# An antibody against an integrase DNA-binding domain

Let's begin with a glutamate. It sits on a helix of our target, an integrase arm-type DNA-binding domain-containing protein from Escherichia coli, and both chains of our antibody Fv reach for it.

Here is the target: MSITRRLLTTAAVQKAKPADKDYDLPDGHGLTLSVRTSGKKIWRFRYQRPNSTARTNITLGYYPAVTLAAARTVHDEYLGLLAQGVNPKKLEQEAAEQEKKAIDSLFINV

And here is the starting design: VH: QVQLQQSGAELVKPGASVKLSCKASGYTFTRSTINWVRQRPEQGLEWIGWIYPVEGVTQYNEKFKGKATLTTDTSSSTAYMQLSRLTSEDSAVYFCARKDRYSILDYWGQGTLVTVSA VL: DIVMTQSPATLSVTPGDRVSLSCRASQSVYQQLHWYQQKSHESPRLLIKYDTELESGIPSRFSGSGSGSDFTLSINSVEPEDVGVYYCQNYHYGRFTFGAGTKLELK

Modelled complex:
């Protein structure tokens, strides 16, 4: 499950310019930098759901707050989860729901 | 402020099992993995495995599969590691540590000494 | 599996020395190499993250360099409080790997 080829460089990410339409710059294995017409640069991971033919995607964050190295680290982790049959998007959604419950409970008790 | 408070030292006989605890505070327990690391006397750090508290998703170092079992109790923000079929080779300090969002272990517990003695 | 090889195993120094500790990965790790310090009877402490970034609160005498598979932790003027063991660490496909450590001691 090792990714042996990565297509992007830090320079390519930094120098990517908006165009007339949104476009993607692939890094490999479903990781892309989506460059919006607005100039926003969004890290996305597109993958096939476990035990399904359906495809989905998850946003990993926005450049430059999320660097190329950071995006790759999260991408590698998600590939590991997929190898276990775990859907990264569903896992993140469950974690966010439990965090919201904990925060709401704290404010109720104050 | 993030804290990981580990359970106290254990003295156990060969063949026994022990369950170590790691109580987390100061952050959202369900948003980060808890990692376990072994350090035998005069030896380096060995990663044992991690657990993601949501759904109990785990990853183990192959060396520790069958030796270590990781669980959590999200209601008490506590991670556990059970070590089974102990031998003298399992005598070590065991750390728990939190992974940040990416790839570093940014907060560590104080360690739990396990001594396996006949 | 990535193997992290650290050298030397032990480094004996005098305060004020400039020292370099080596960490070699068995394959390229793409900015996922981190350095920890462990003093006697303490938990490890993060020093350098992402190959070269100094962690907040760490003295500027520490620096990290290198890329790909070859990395160096440098201390430009060793102080007595720097005695301890230094570990490099990688995280790859959900697995952590540590080097065997370099023990820094005073002459």

Every structure and binding change I describe comes from a computational model, with nothing measured. H: marks the heavy chain, L: the light chain, and target residues have no prefix. Numbering is sequential along each chain rather than following an antibody convention.

Our glutamate is E77, which makes a salt bridge with H:K99 and a hydrogen bond with L:Y91. The light chain and CDR-H3 gather around its helix, while CDR-H1 and CDR-H2 meet the helical stretch from L91 to E99. Each candidate is made from, and compared with, the best design so far, which I call the working design.

## 1. H:T30V and H:V54Y

Following H:T30V and H:V54Y, predicted affinity decreases sharply. Beforehand, H:T30 in CDR-H1 rests on Q98, and H:V54 in CDR-H2 lies against L91, E94 and A95. The candidate cannot be placed reliably on the target, so we have no new contacts to read and cannot divide the blame.

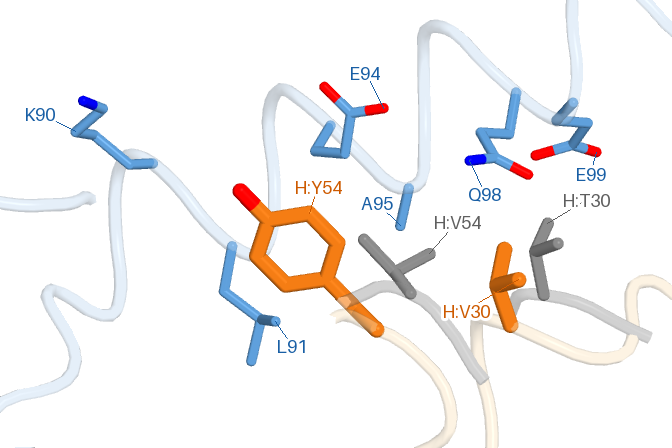
H:V54Y and H:T30V near L91, E94, A95 and Q98, with old side chains gray, new ones orange and target residues blue. Here and below, any dashes link polar atoms that lie close in one sampled model; the text goes by what most predictions agree on, which may be fewer bonds.

## 2. H:E55Q and L:Q32R

Predicted affinity after H:E55Q and L:Q32R is improved. In CDR-H2, H:E55 holds a negative charge close to that of E94. Neutral glutamine keeps the packing on L91, adds a hydrogen bond to its backbone and settles against E94. Nearby, H:Y52 gains L81, and H:V54 trades L91 for Q98.

In CDR-L1, L:Q32 leans on T73, whereas the arginine only grazes A69. I suspect the relief of charge repulsion matters, but neither replacement is tested alone. Both enter the working design.

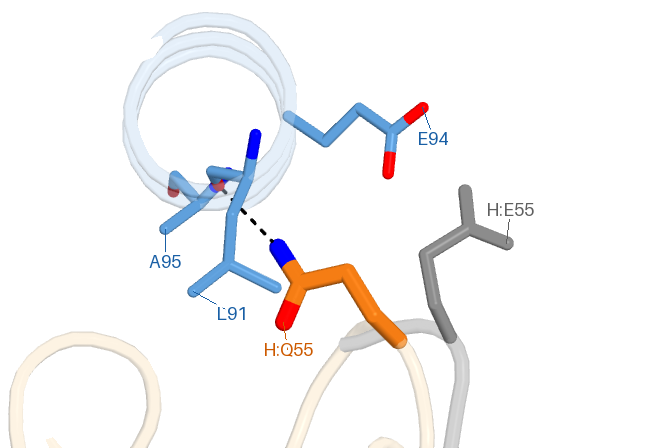
H:E55Q beside L91, E94 and A95.

## 3. H:V54I

The way I read the prediction, H:V54I is a loss for binding. Valine touches Q98, and isoleucine adds L91, E94 and A95. But H:Y52 loses its hydrogen bond to E77 and its contact with L81, so the extra packing may come at a neighbor's expense.

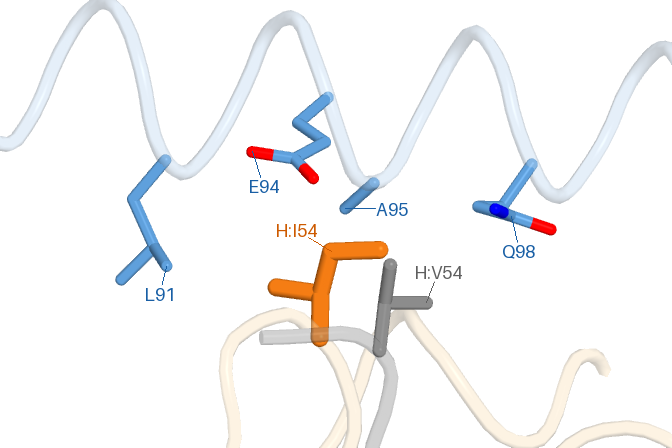
H:V54I among L91, E94, A95 and Q98.

## 4. H:Y52R

The H:Y52R candidate is predicted to bind far less strongly than the working design. This CDR-H2 tyrosine hydrogen-bonds to E77 and lies against L81 and L91. Arginine keeps L91 and forms salt bridges with E77 and E92, but gives up L81. Charge pairing apparently cannot substitute for an aromatic ring beside those leucines.

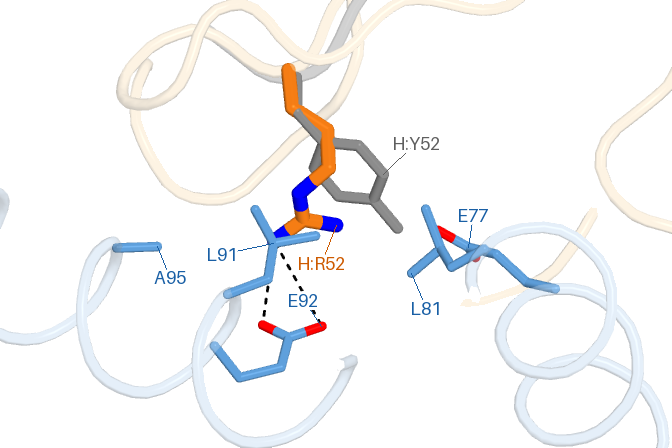
H:Y52R with E77, L81, L91 and E92.

## 5. H:V54Y and H:S103Y

With H:V54Y and H:S103Y, modelled engagement with the target fades severely. H:V54 contacts Q98, and H:S103 in CDR-H3 just brushes T73; with two tyrosines, no dependable arrangement emerges. Crowding is plausible at either position.

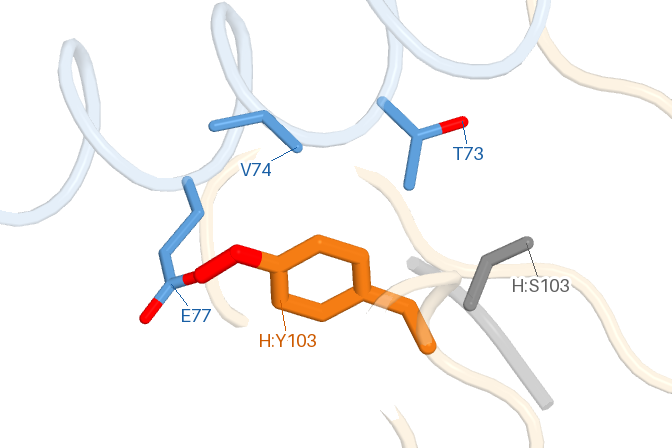
H:S103Y near T73, V74 and E77.

## 6. H:V54L

For H:V54L, the computed verdict is beneficial. Leucine keeps valine's contact with Q98 and adds E94. It branches one carbon farther from the backbone than valine or isoleucine, which may help it lie along the nonpolar stems of these polar side chains. We carry H:L54 forward.

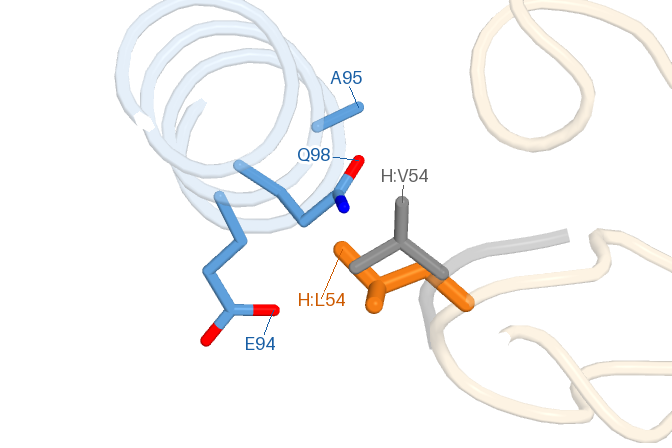
H:V54L beside E94, A95 and Q98.

## 7. H:Y102R

Following H:Y102R, expected affinity falls far below that of the working design. This CDR-H3 tyrosine covers A70 and V74, a small nonpolar patch. The arginine candidate has no trustworthy placement, and I infer that a flexible, charged side chain suits the patch poorly.

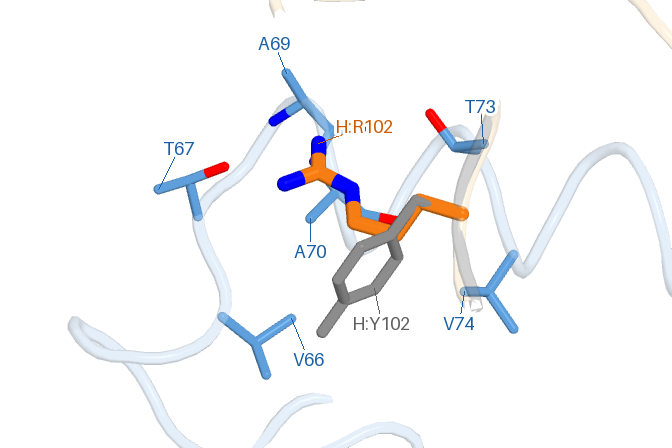
H:Y102R laid onto the earlier design's pose, near A70, T73 and V74.

## 8. H:V57L and L:Q31S

Computed affinity after H:V57L and L:Q31S is greatly reduced. In CDR-H2, leucine touches V86 just as valine does. In CDR-L1, L:Q31 hydrogen-bonds to T73 and D76, while the shorter serine makes no lasting contact. L:Y91 also loses its bond to E77, although H:Y102 gains T73 and L:Y93 gains L79. The missing hydrogen bonds could explain this, but the leucine may contribute.

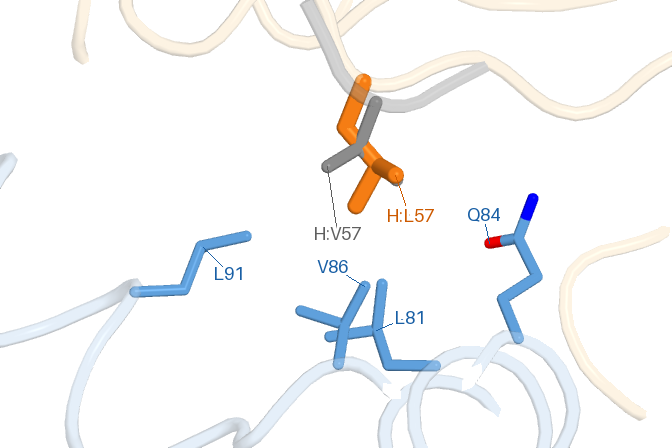
H:V57L with L81, Q84, V86 and L91.

## 9. H:V57T

As I see it, H:V57T is a large predicted loss for binding. Valine sits against V86, and with threonine the complex cannot be modelled with confidence. The two are nearly the same shape, so the likely trouble is a hydroxyl replacing a methyl at a hydrophobic contact.

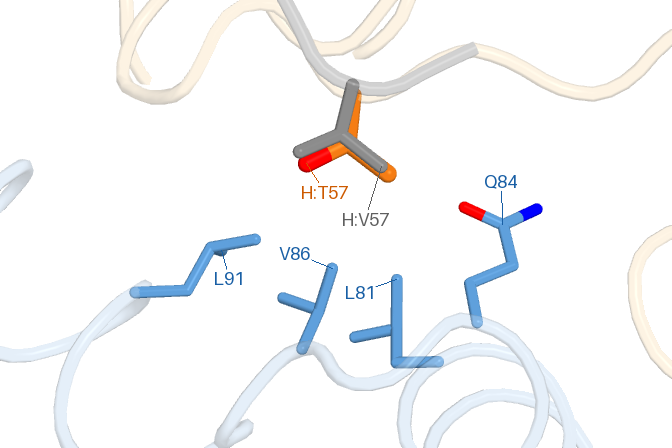
H:V57T laid onto the earlier design's pose, near Q84 and V86.

## 10. H:L54P and L:Y30D

The candidate with H:L54P and L:Y30D is expected to bind much more weakly than the working design. H:L54 meets E94 and Q98, and L:Y30 in CDR-L1 rests against R6. The new contacts are too uncertain to describe. Proline restricts the backbone and aspartate removes an aromatic surface, so either could be responsible.

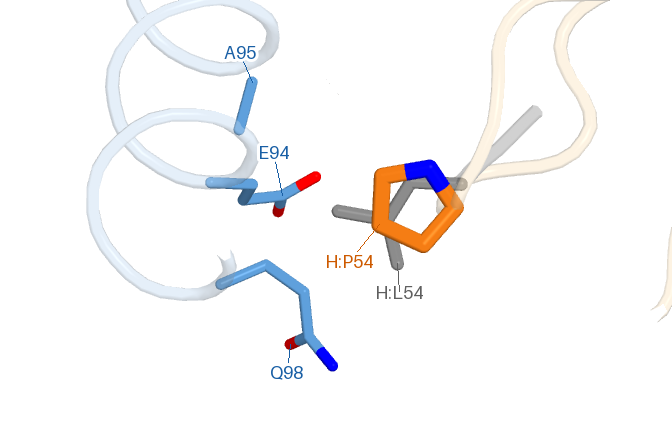
H:L54P near E94, A95 and Q98.

## 11. H:L54Y

With H:L54Y, predicted engagement fades markedly. Tyrosine retains E94 and Q98 and even hydrogen-bonds to Q98. Elsewhere, though, hydrogen bonds vanish between H:T28 and E99, H:Q55 and E94, and H:R101 and the L60 backbone. Making room for the ring may shift the wider interface.

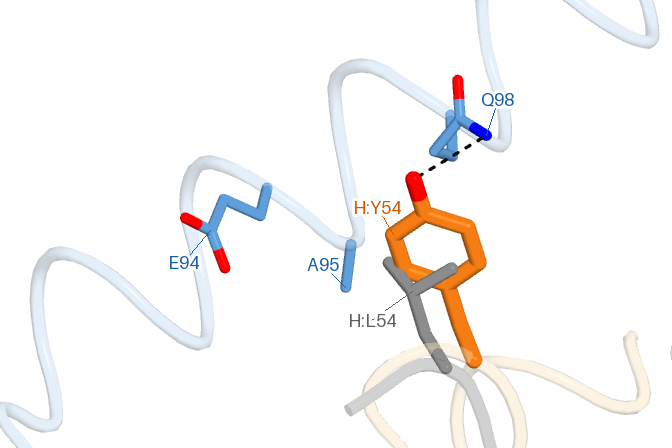
H:L54Y against E94, A95 and Q98.

## 12. L:Y93F

The computed verdict on L:Y93F is strongly detrimental. This CDR-L3 tyrosine hydrogen-bonds to the backbone of M1 and I3, and packs against them, S2 and D76. Phenylalanine lacks the hydroxyl, loses those bonds and lies against M1, L79 and G80. H:Y102 gains T73, but H:Y52 lets go of E77 and L81, and H:T28 loses its bond to E99. The hydroxyl may help position the antibody.

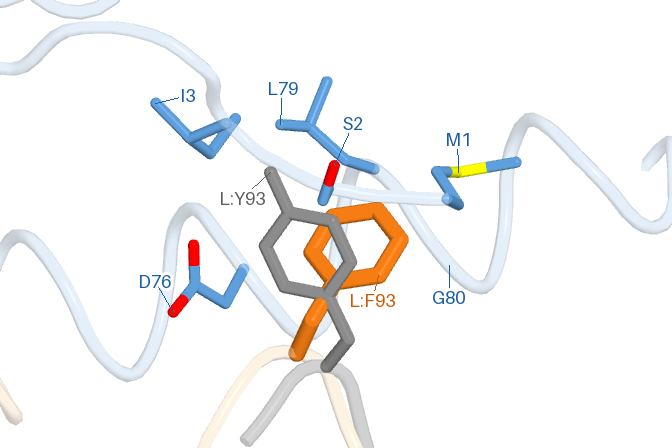
L:Y93F with M1, I3, D76, L79 and G80.

## 13. H:Y102T and L:Y30R

Following H:Y102T and L:Y30R, modelled affinity decreases steeply. The smaller threonine keeps A70 but loses V74. Arginine gives up L:Y30's contact with R6, perhaps through charge repulsion, and finds no stable partner. L:Y93 picks up L79, but each replacement removes packing, and we cannot separate their costs.

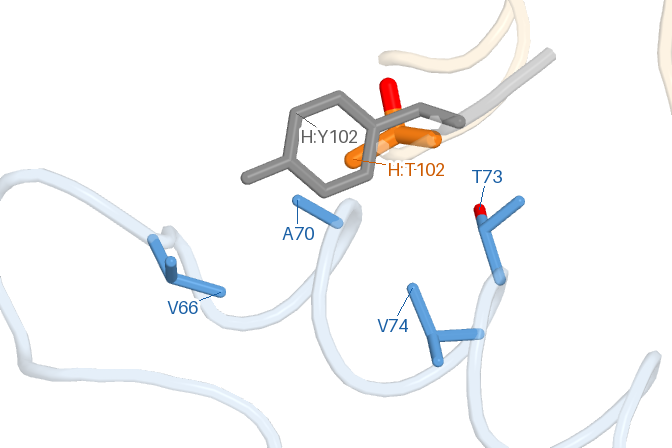
H:Y102T near V66, A70, T73 and V74.

## 14. H:S103G

Predicted affinity after H:S103G is improved. Serine and glycine both merely skim T73, and the contact gained is elsewhere, between L:Y93 and L79. That hardly explains the result, though glycine may let CDR-H3 settle more comfortably. H:G103 joins the working design.

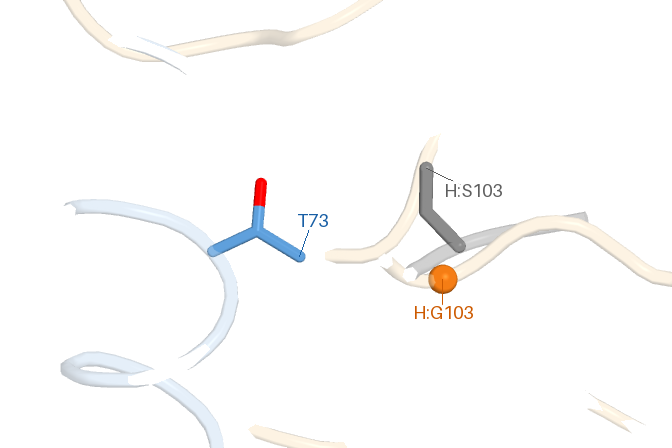
H:S103G beside T73.

## 15. H:Y102R

On this updated working design, I read H:Y102R as a large predicted loss for binding. Tyrosine still covers A70 and V74, and arginine again leaves the docking uncertain. A glycine next door does not appear to make the charge any more welcome.

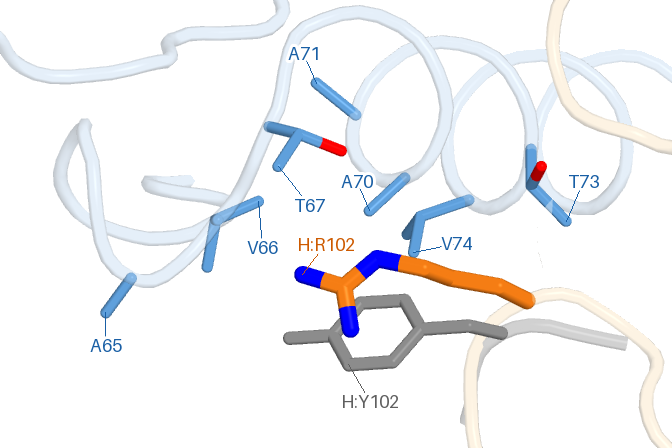
H:Y102R laid onto the earlier design's pose, near V66, A70 and V74.

## 16. H:Q55E and H:Y102R

The candidate with H:Q55E and H:Y102R is computed to bind far less strongly than the working design. H:Q55 hydrogen-bonds to E94 and the L91 backbone, while H:Y102 covers its nonpolar patch. No convincing complex emerges once they are replaced. Glutamate could restore the repulsion with E94, but H:Y102R alone already produces a large loss.

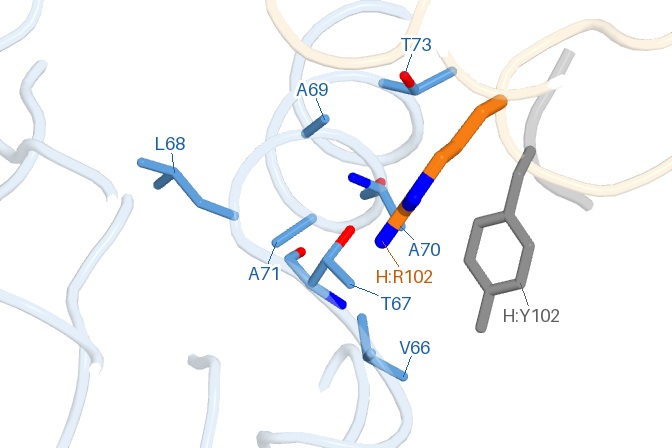
H:Y102R laid onto the earlier design's pose, near V66, A70 and T73.

## 17. H:L54I

With H:L54I, expected engagement fades substantially. Leucine now touches E94, A95 and Q98, and isoleucine adds L91. H:Q55 gains packing on E94, as does L:Y93 on S2. However, H:Q55 loses its bond to the L91 backbone, H:R31 loses A96, and H:Y52 loses L81, as it does in candidate 3. Isoleucine's shape seems to unsettle its neighbors.

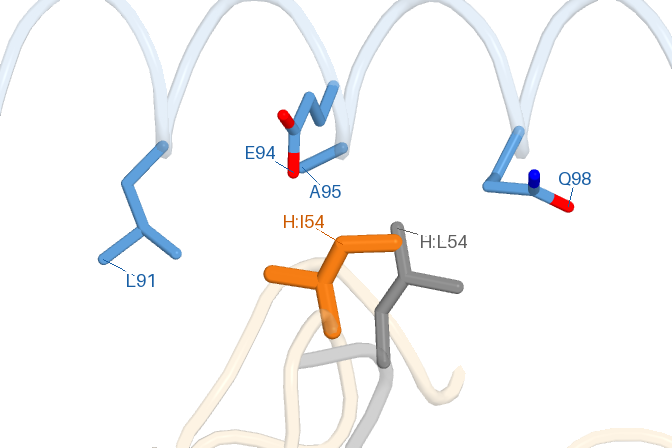
H:L54I among L91, E94, A95 and Q98.

## 18. L:Y91F

For L:Y91F, the computed verdict is roughly inconsequential. This CDR-L3 ring stays against T73 and E77 but loses its hydrogen bond to E77, while H:R31 gains a salt bridge with E92. The hydroxyl may be dispensable, or the new bridge may compensate. The working design keeps its tyrosine.

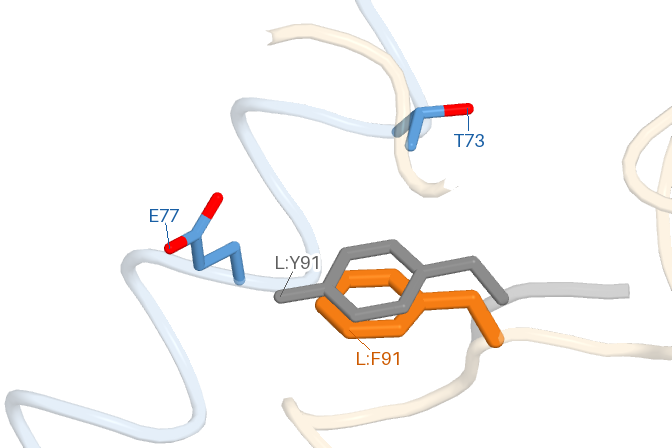
L:Y91F beside T73 and E77.

## What this target wants

The best design carries H:V54L, H:E55Q, H:S103G and L:Q32R. It is predicted to bind far better than the start, with moderate confidence in the modelled interface.

Here is its sequence: VH: QVQLQQSGAELVKPGASVKLSCKASGYTFTRSTINWVRQRPEQGLEWIGWIYPLQGVTQYNEKFKGKATLTTDTSSSTAYMQLSRLTSEDSAVYFCARKDRYGILDYWGQGTLVTVSA VL: DIVMTQSPATLSVTPGDRVSLSCRASQSVYQRLHWYQQKSHESPRLLIKYDTELESGIPSRFSGSGSGSDFTLSINSVEPEDVGVYYCQNYHYGRFTFGAGTKLELK

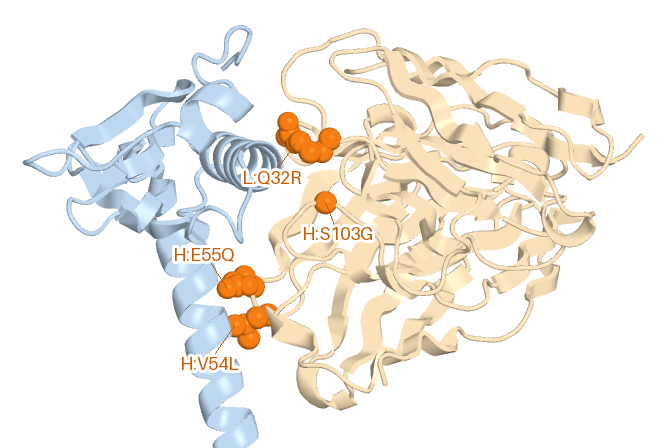
The whole final complex, with the target pale blue, the binder pale orange and side chains that differ from the start as orange spheres.

Around E77, the predictions favor a tyrosine at H:52, which bonds to the glutamate while covering L81 and L91. At L:91, either tyrosine or phenylalanine serves. The nonpolar patches favor tyrosine at H:102, over A70 and V74, and valine at H:57, against V86. Near E94, the preferred combination is leucine at H:54 and neutral glutamine at H:55, although glutamine's gain is only seen together with L:R32.

The predictions also favor glycine at H:103 and tyrosine over phenylalanine at L:93, even though that tyrosine's backbone bonds are absent from the final model. In that model, positive side chains meet the target's acids: L:R32 pairs with D76, H:K99 with E77, and H:R31 with E99. None of those pairings is tested on its own.

What the predictions discourage is arginine in place of the rings at H:52 or H:102, a polar threonine at H:57, and isoleucine or tyrosine at H:54. They favor a side chain that fits its own patch while leaving its neighbors' contacts intact.